Interviewer: The target is a bacterial protein annotated "Signal peptide prediction": MTHWRAIVRLLWASPCSAVGIVLAGVPLLAGGRARWSSGALEVTYRESEADCGRLARKLAFRGIVFGHVILAVTRSELLSIGPHERVHVRQYERWGPLFFFAYGASSIWQLLRGRSAYWDNHFEIEARARSAEACR

The starting nanobody, numbered sequentially, is: QVQLVESGGGLVQAGGSLRLSCTASGRFFSIVQMAWFRQAPGKEREFLATVSFSGGITYYMDSVKGRFTISRDKGKNTVYLQMDSLKPEDTAVYYCTAAGKDPGFTFYWGQGTQVTVSS

Co-folded model of the target and the binder:
């Protein structure tokens, strides 16, 4: 039964989603939009980079996920980064509140081994690999 | 435009080995990660393994862990898949993918190479 499993995953990741909802207040109070789509809450500030100031445009390719909340600066950016961010949603569903610590531990581990904290982070490697399926 | 060319596929007896290679060419600044997928007749395409280009960090699906080894050559923009202890179930078209630092996490796909494992 897929419905009860979806509920359990939502509850398990809910502390992280709550952080995302609080943080979503910033773009939403600035005139942004929120949309529930395909099992996640997508929150955007503007429709395109042309509608954004310099700082917002610099951040446009750095979407962020908290549980089931995906924060992106523009909707156009979200269309391209969405598959990657949805792998992070699934990681939050698996790890729940522990994901913050697991992600950090992976980055620290790679730094201690002389590697990249971001490009060699195990969760980022997985997200890049699995998002290729959606881009095909 | 980015092109991925797979090679090394073919027919092999069960228990044998094959080494696939895939070279990325075209206009892109740098590869950050490459991966292998496969698709058997009548089945969904499945992810097998990936390797990061900066640190060489690998991630494998359980179905191939221990039998398949992914590696990369940064200088040639090339990824390899060493497939050992091949089983008839491994018969499929094998696809290479690559991710660059392009905005939006664009992935590029190769044409595929056939691997057939006879019993």
């Amino acid at each position: 039964m897929t419905h009860w499993r979806a509920i359990v995953r939502l509850l398990w990741a809910s502390p992280c989603s709550a952080v995302g909802i609080v943080l979503a207040g910033v773009p939403l109070l600035a005139g942004g939009r929120a949309r529930w789509s395909s099992g996640a809450l997508e929150v955007t500030y503007r429709e395109s980079e042309a509608d954004c100031g310099r700082l917002a445009r610099k951040l446009a390719f750095r979407g962020i996920v908290f549980g089931h909340v995906i924060l992106a600066v523009t909707r156009s950016e979200l269309l391209s980064i969405g598959p990657h961010e949805r792998v992070h949603v699934r990681q939050y569903e698996r790890w729940g509140p522990l994901f913050f610590f697991a992600y950090g531990a992976s980055s620290i581990w790679q730094l201690l081994r002389g590697r990249s904290a971001y490009w060699d982070n195990h969760f980022e490697i997985e997200a890049r690999a699995r998002s290729a399926e959606a881009c095909r | 435009q980015v092109q991925l060319v797979e090679s090394g596929g073919g027919l092999v007896q069960a228990g044998g080995s094959l080494r696939l290679s895939c070279t990325a060419s075209g206009r892109f600044f740098s590869i950050v990660q490459m991966a292998w997928f496969r698709q058997a007749p009548g089945k969904e395409r499945e992810f097998l393994a990936t390797v990061s280009f900066s640190g060489g960090i690998t991630y494998y699906m359980d179905s191939v862990k221990g039998r398949f080894t992914i590696s990369r050559d940064k200088g040639k923009n090339t990824v390899y898949l060493q497939m050992d202890s091949l089983k008839p179930e491994d018969t499929a078209v094998y696809y290479c993918t690559a991710a660059g630092k392009d905005p939006g996490f664009t992935f590029y796909w190769g044409q595929g190479t056939q691997v057939t494992v006879s019993s």

Designer: None of these binders has been made or tested; structures and outcomes alike are computed.

Interviewer: The first candidate gives the binder leucine in place of Ser52, serine for Gly55, tyrosine for Phe105 and proline for Phe107. Does it match, exceed or fall short of the starting design?

Designer: Predicted binding falls short, with no reliable pose. Ser52 and Gly55 in CDR2 originally hydrogen-bond to the target's Asp120, which leucine's side chain cannot do, though any of the replacements could be responsible.

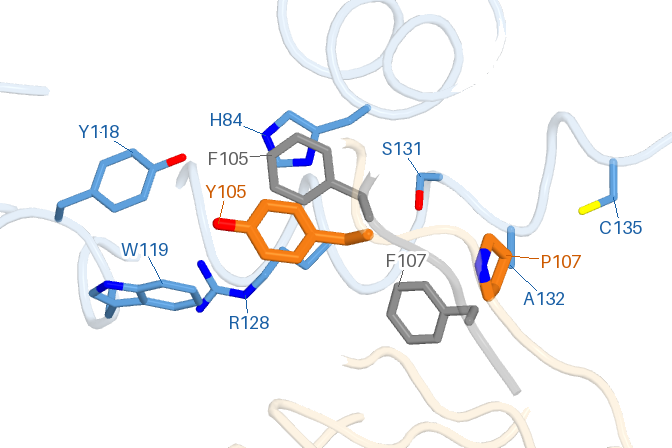
Tyr105 and Pro107 near the target's His84 and Arg128, with old side chains gray, new ones orange and target residues blue. Here and below, any dashes link polar atoms that lie close in one sampled model; the discussion ignores those that don't recur across predictions.

Interviewer: Which way would tyrosine in place of Ile57, with isoleucine for Lys101, move binding?

Designer: Sharply downward, the prediction says, leaving no dependable pose. Ile57 nestles among the target's Gln110, Arg115, Asp120 and Ile125, where a ring may not fit. Lys101's contact with the target's Trp119 could also matter.

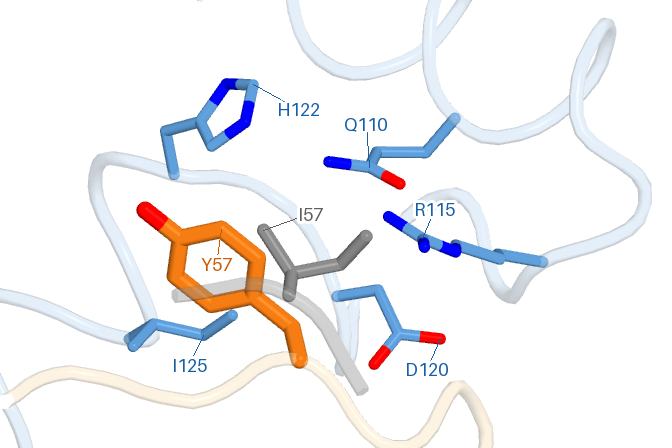
Tyrosine replacing Ile57, with the target's Arg115, Asp120 and Ile125.

Interviewer: Does alanine in place of Ser52, with tyrosine for Ser54, serine for Gly55 and phenylalanine for Tyr59, push affinity up or down?

Designer: Down, as modelled, and the pose is uncertain. Both original serines hydrogen-bond to the target's Asp120, and Tyr59 to its Arg130, so disturbing these polar links may be the cost.

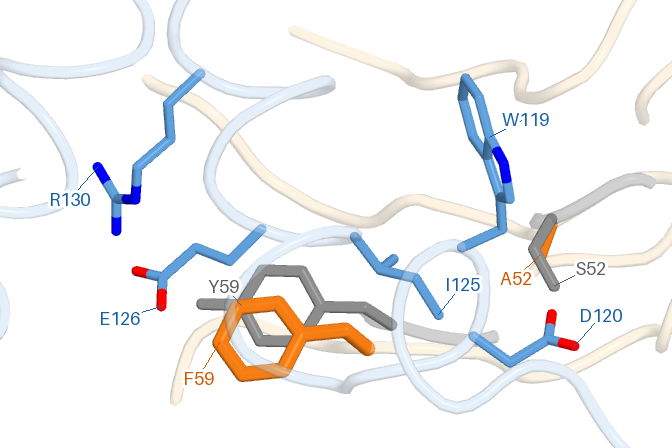
Ala52 and Phe59 with the target's Asp120, Glu126 and Arg130.

Interviewer: Summarise the consequence of tryptophan in place of Gln33 and asparagine for Ser54.

Designer: Greatly reduced predicted binding, without a convincing pose. Gln33 in CDR1 hydrogen-bonds to the target's Arg128 and Ile125 backbone, an arrangement bulky tryptophan probably cannot reproduce. Asparagine may contribute too.

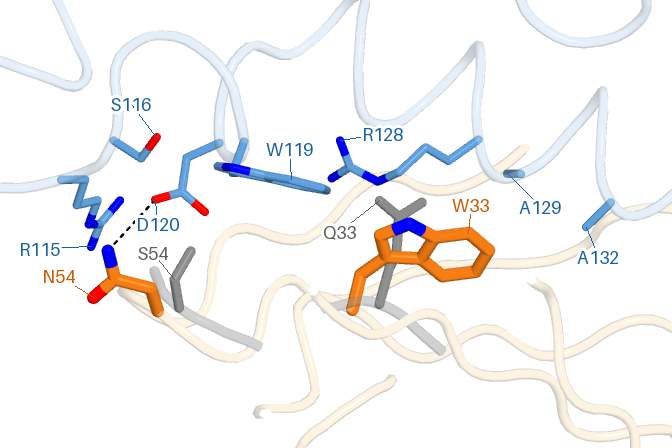
Trp33 and Asn54 with the target's Asp120 and Arg128.

Interviewer: How does binding shift with methionine in place of Val32 and tryptophan for Phe107?

Designer: It is predicted to shift downward, with no settled pose. Val32 rests against the target's Trp119, and Phe107 against its Arg128 and Ala132. Both replacements are larger, so crowding is plausible.

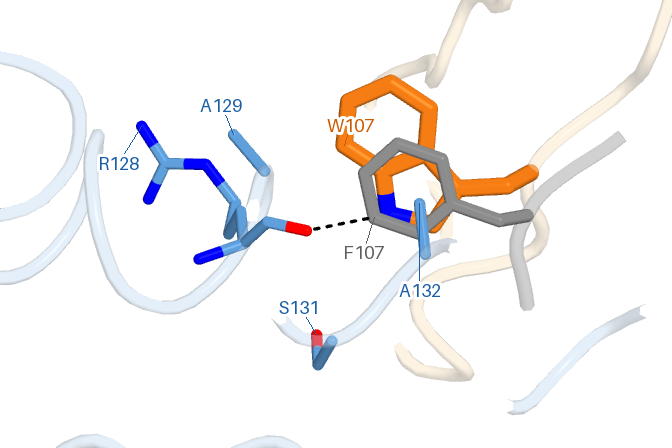
Tryptophan replacing Phe107, with the target's Arg128 and Ala132.

Interviewer: Would glycine in place of Ser54, proline for Tyr59, serine for Pro103 and lysine for Gly104 hurt?

Designer: No, little effect is predicted, and the starting design stays. Gly54's backbone bonds to the target's Arg115, and Lys104 to its Tyr118. Those gains may offset the lost bonds from positions 54 and 55 to Asp120, and the contacts surrendered at 59 and 103.

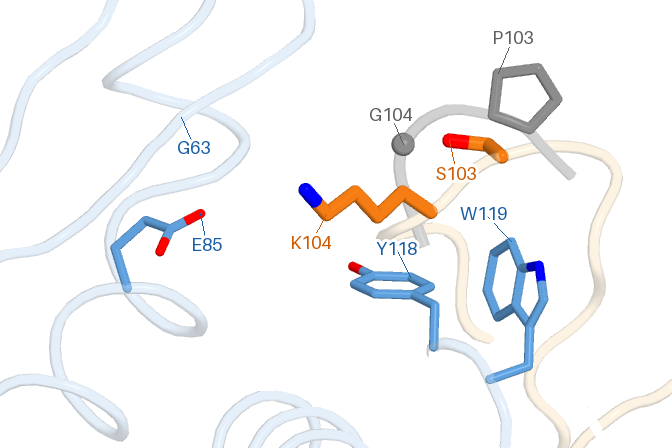
Lys104 and Ser103 near the target's Tyr118 and Trp119, with the old binder overlaid on the new pose.

Interviewer: How does leucine in place of Thr50, with tryptophan for Tyr59, compare with the best design so far?

Designer: Its computed binding falls short. Both newcomers reach the target's Ile125, but the binder's Gln33 and Ser52 lose hold of it, and Tyr59's bond to Arg130 disappears. The added bulk seems to displace useful contacts.

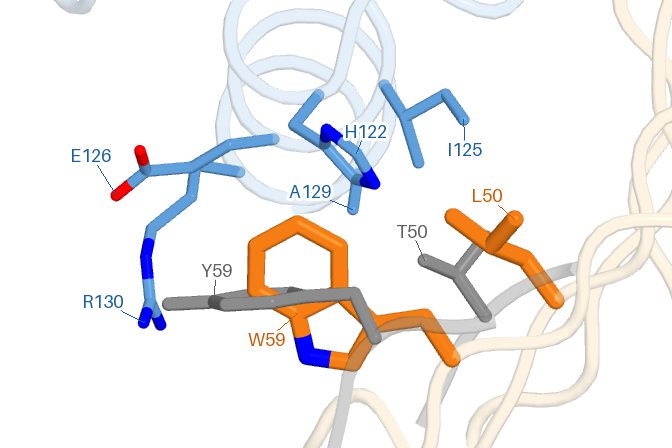
Trp59 and Leu50 with the target's Ile125, Glu126 and Ala129.

Interviewer: Where would valine in place of both Ile57 and Gly104 take binding?

Designer: Upward, by prediction, making this the best design so far. The shorter Val57 sits against the target's His122 and Ile125, giving up Gln110, Arg115 and Asp120. Val104 only grazes Trp119, where glycine grazed Ser80 and Ile81. These contacts don't clearly explain the gain.

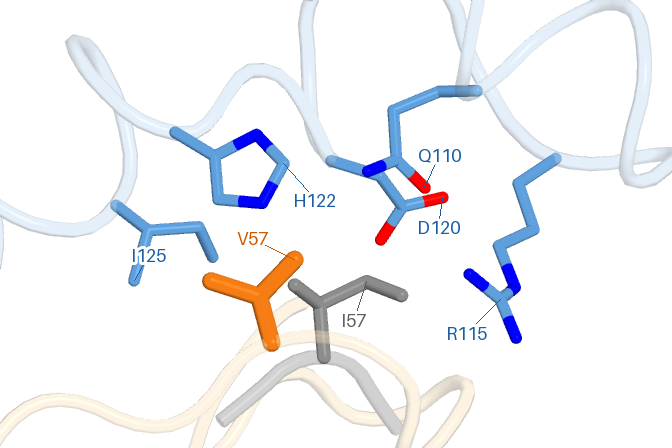
Valine replacing Ile57, with the target's His122 and Ile125.

Interviewer: What is your view of threonine in place of Ser52 and glutamine for Phe107: up or down?

Designer: Predicted affinity goes up, and both carry forward. Thr52 restores a bond to the target's Asp120 that serine no longer makes after the valine replacements, while still touching Ile125. Gln107 keeps phenylalanine's contacts with Ala132 and Cys135 and bonds to Arg128's backbone. Either new bond could help.

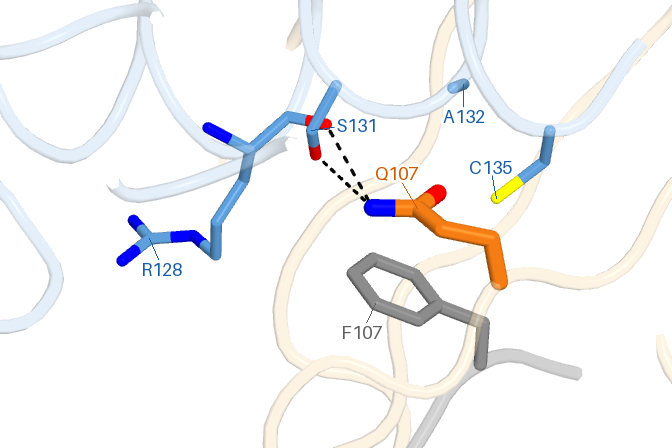
Glutamine replacing Phe107, with the target's Arg128, Ala132 and Cys135.

Interviewer: What follows from serine in place of Gly55 and tryptophan for Ala99?

Designer: Much weaker modelled binding, and no trustworthy pose. Gly55's backbone bonds to the target's Asp120, perhaps through a turn that glycine adopts most easily. Ala99 only brushes Arg128. This pair cannot separate the two effects.

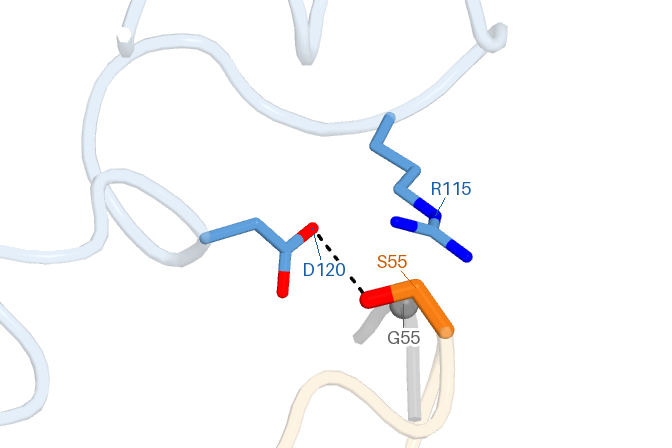
Serine replacing Gly55, with the target's Arg115 and Asp120.

Interviewer: Does binding shift with leucine in place of Gln33, tyrosine for Gly55, alanine for Lys101 and leucine for Phe105?

Designer: Steeply downward, in a prediction with no clear pose. Leucine cannot make Gln33's side-chain hydrogen bonds, and the smaller residues at 101 and 105 may cover less of the target's Trp119, Ile81 and His84. No single cause stands out.

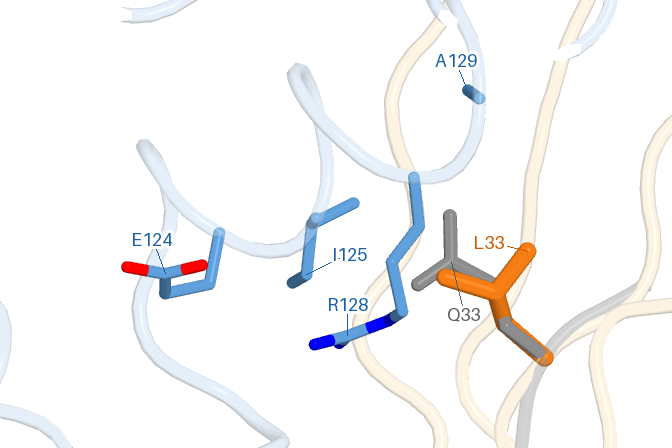
Leucine replacing Gln33 near the target's Ile125 and Arg128, with the variant overlaid on the earlier pose.

Interviewer: Would serine in place of Phe29, tryptophan for Ala99, aspartate for Pro103 and tyrosine for Phe105 hurt?

Designer: No, they are expected to help, and all are kept. In CDR3, Trp99 spreads across the target's Arg128, Ala129 and Ala132. Asp103 forms a salt bridge with Arg62 where proline had no steady contact, and Tyr105 adds Arg62 to its Ile81 and His84 contacts. Position 29 stays out of contact, and Gln107 loses its backbone bond. Trp99's success here casts suspicion on its earlier partner, Ser55.

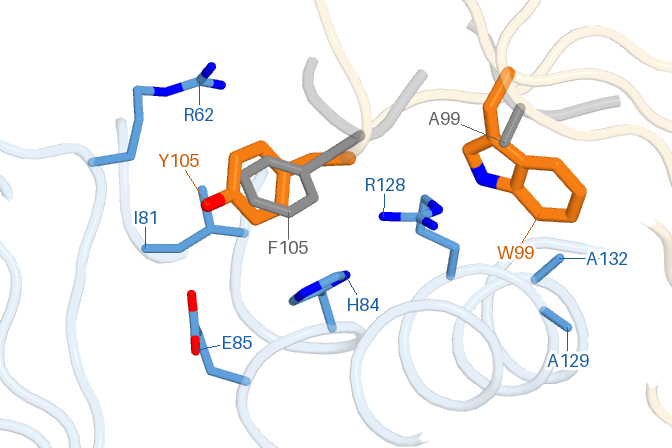
Tyr105 and Trp99 with the target's Arg62, His84, Arg128 and Ala132.

Interviewer: Does proline in place of Gly55, with phenylalanine for Tyr105, retain that binding?

Designer: It is predicted to fall far short, without a credible pose. Proline restricts the backbone and lacks the amide hydrogen to offer the target's Asp120. Phenylalanine served at 105 before, so proline is the likelier cause.

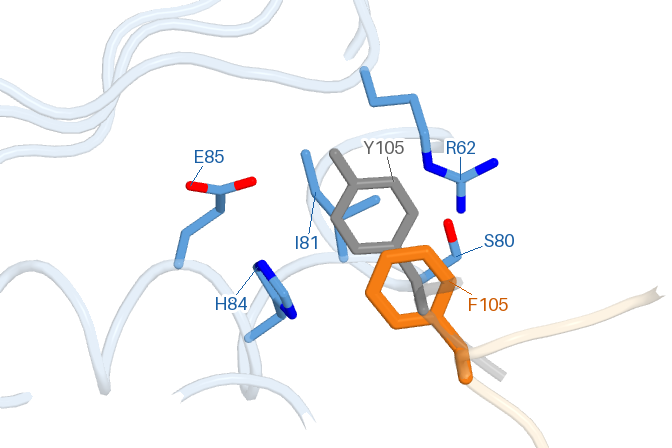
Phenylalanine replacing Tyr105, with the target's Arg62, Ile81 and His84.

Interviewer: In what direction would arginine in place of Gly55 and phenylalanine for Val104 move things?

Designer: Far downward in computed binding, with the pose unresolved. Val104 now lies against the target's Trp119 and Arg128, where a ring may crowd. Arginine could complement Asp120's charge, but would also sit near the positive Arg115.

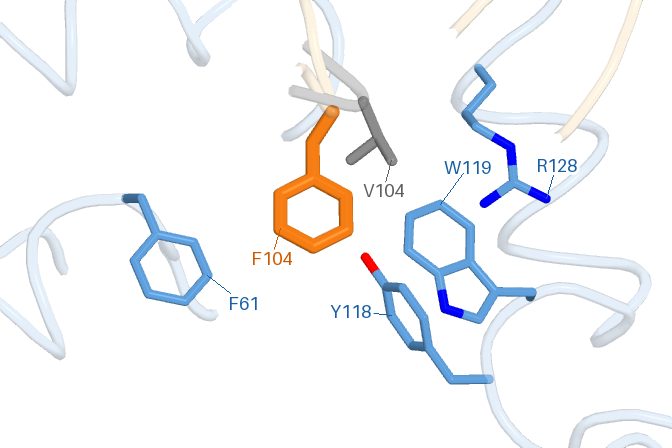
Phenylalanine replacing Val104, with the target's Trp119 and Arg128.

Interviewer: Up or down for aspartate in place of Ser29, serine for Thr52, isoleucine for Val57 and leucine for Trp99?

Designer: Down, by prediction. Leu99 retains the target's Arg128 but misses Ala129 and Ala132, a plausible cost. Ser52 keeps its Asp120 bond with less packing, Ile57 adds Gln110, and Asp29 makes no lasting contact. Fresh hydrogen bonds from the binder's Tyr59 and Gln107 apparently don't compensate.

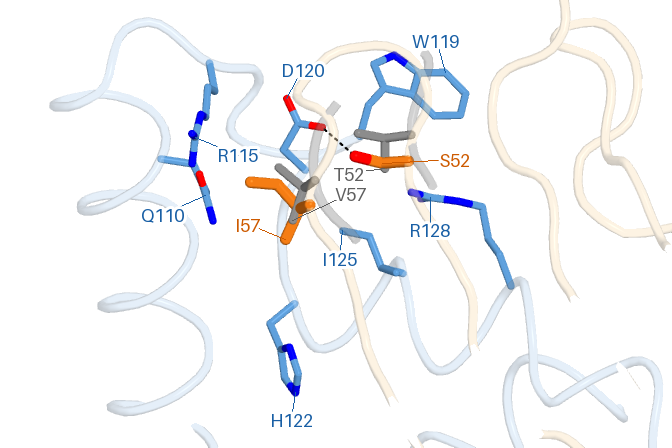
Ile57 and Ser52 with the target's Gln110, Asp120 and Ile125.

Interviewer: Summarise the effect of alanine in place of Val32 and serine for Gly55.

Designer: Severely reduced predicted binding. Ala32 still touches the target's Trp119, and Ser55 meets Arg115 and bonds to Asp120. However, the binder's Ser54 loses its Asp120 bond, Thr52 its packing there, and Trp99 its Ala132 contact. Serine may unsettle the loop, though alanine could share the blame.

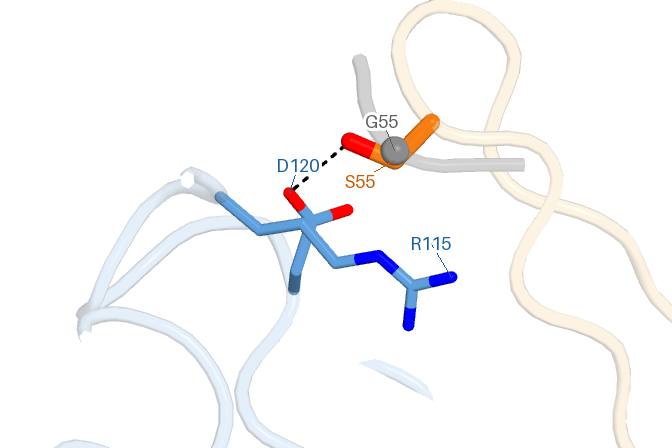
Serine replacing Gly55, beside the target's Arg115 and Asp120.

Interviewer: Which design is best overall?

Designer: The one with Ser29, Thr52, Val57, Trp99, Asp103, Val104, Tyr105 and Gln107. It is predicted to bind far better than the start, with moderate confidence in the interface: QVQLVESGGGLVQAGGSLRLSCTASGRFSSIVQMAWFRQAPGKEREFLATVTFSGGVTYYMDSVKGRFTISRDKGKNTVYLQMDSLKPEDTAVYYCTAWGKDDVYTQYWGQGTQVTVSS

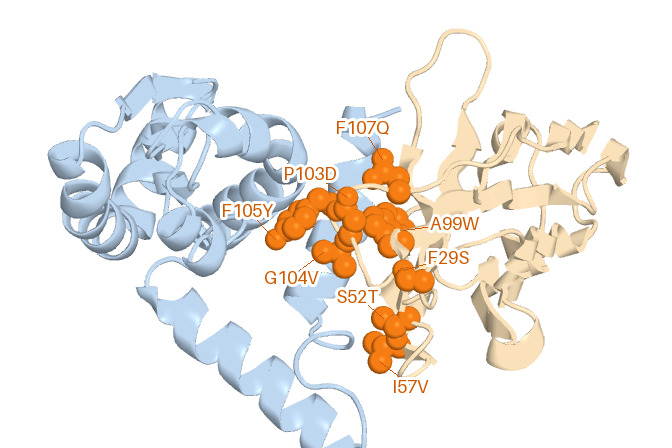
The final complex, with the target pale blue, the binder pale orange and changed side chains as orange spheres.

Interviewer: What does this target want from a binder?

Designer: The predictions favor small residues around its Asp120: hydroxyls at binder positions 52 and 54, glycine at 55 and compact valine at 57. Its Ile125 and Arg128 suit Gln33's hydrogen bonds, while Trp119 takes Val32, Lys101 and Val104. The helical face around Ala129 and Ala132 welcomes broad Trp99 and the framework aromatics Phe37, Phe47 and Trp109. Arg62 suits an acid at 103, with an aromatic at 105 covering Ile81 and His84.

They disfavor replacing Gly55 or Gln33, or adding bulk around 50, 57 and 59. Every replacement comes with others, so these individual preferences remain inferences.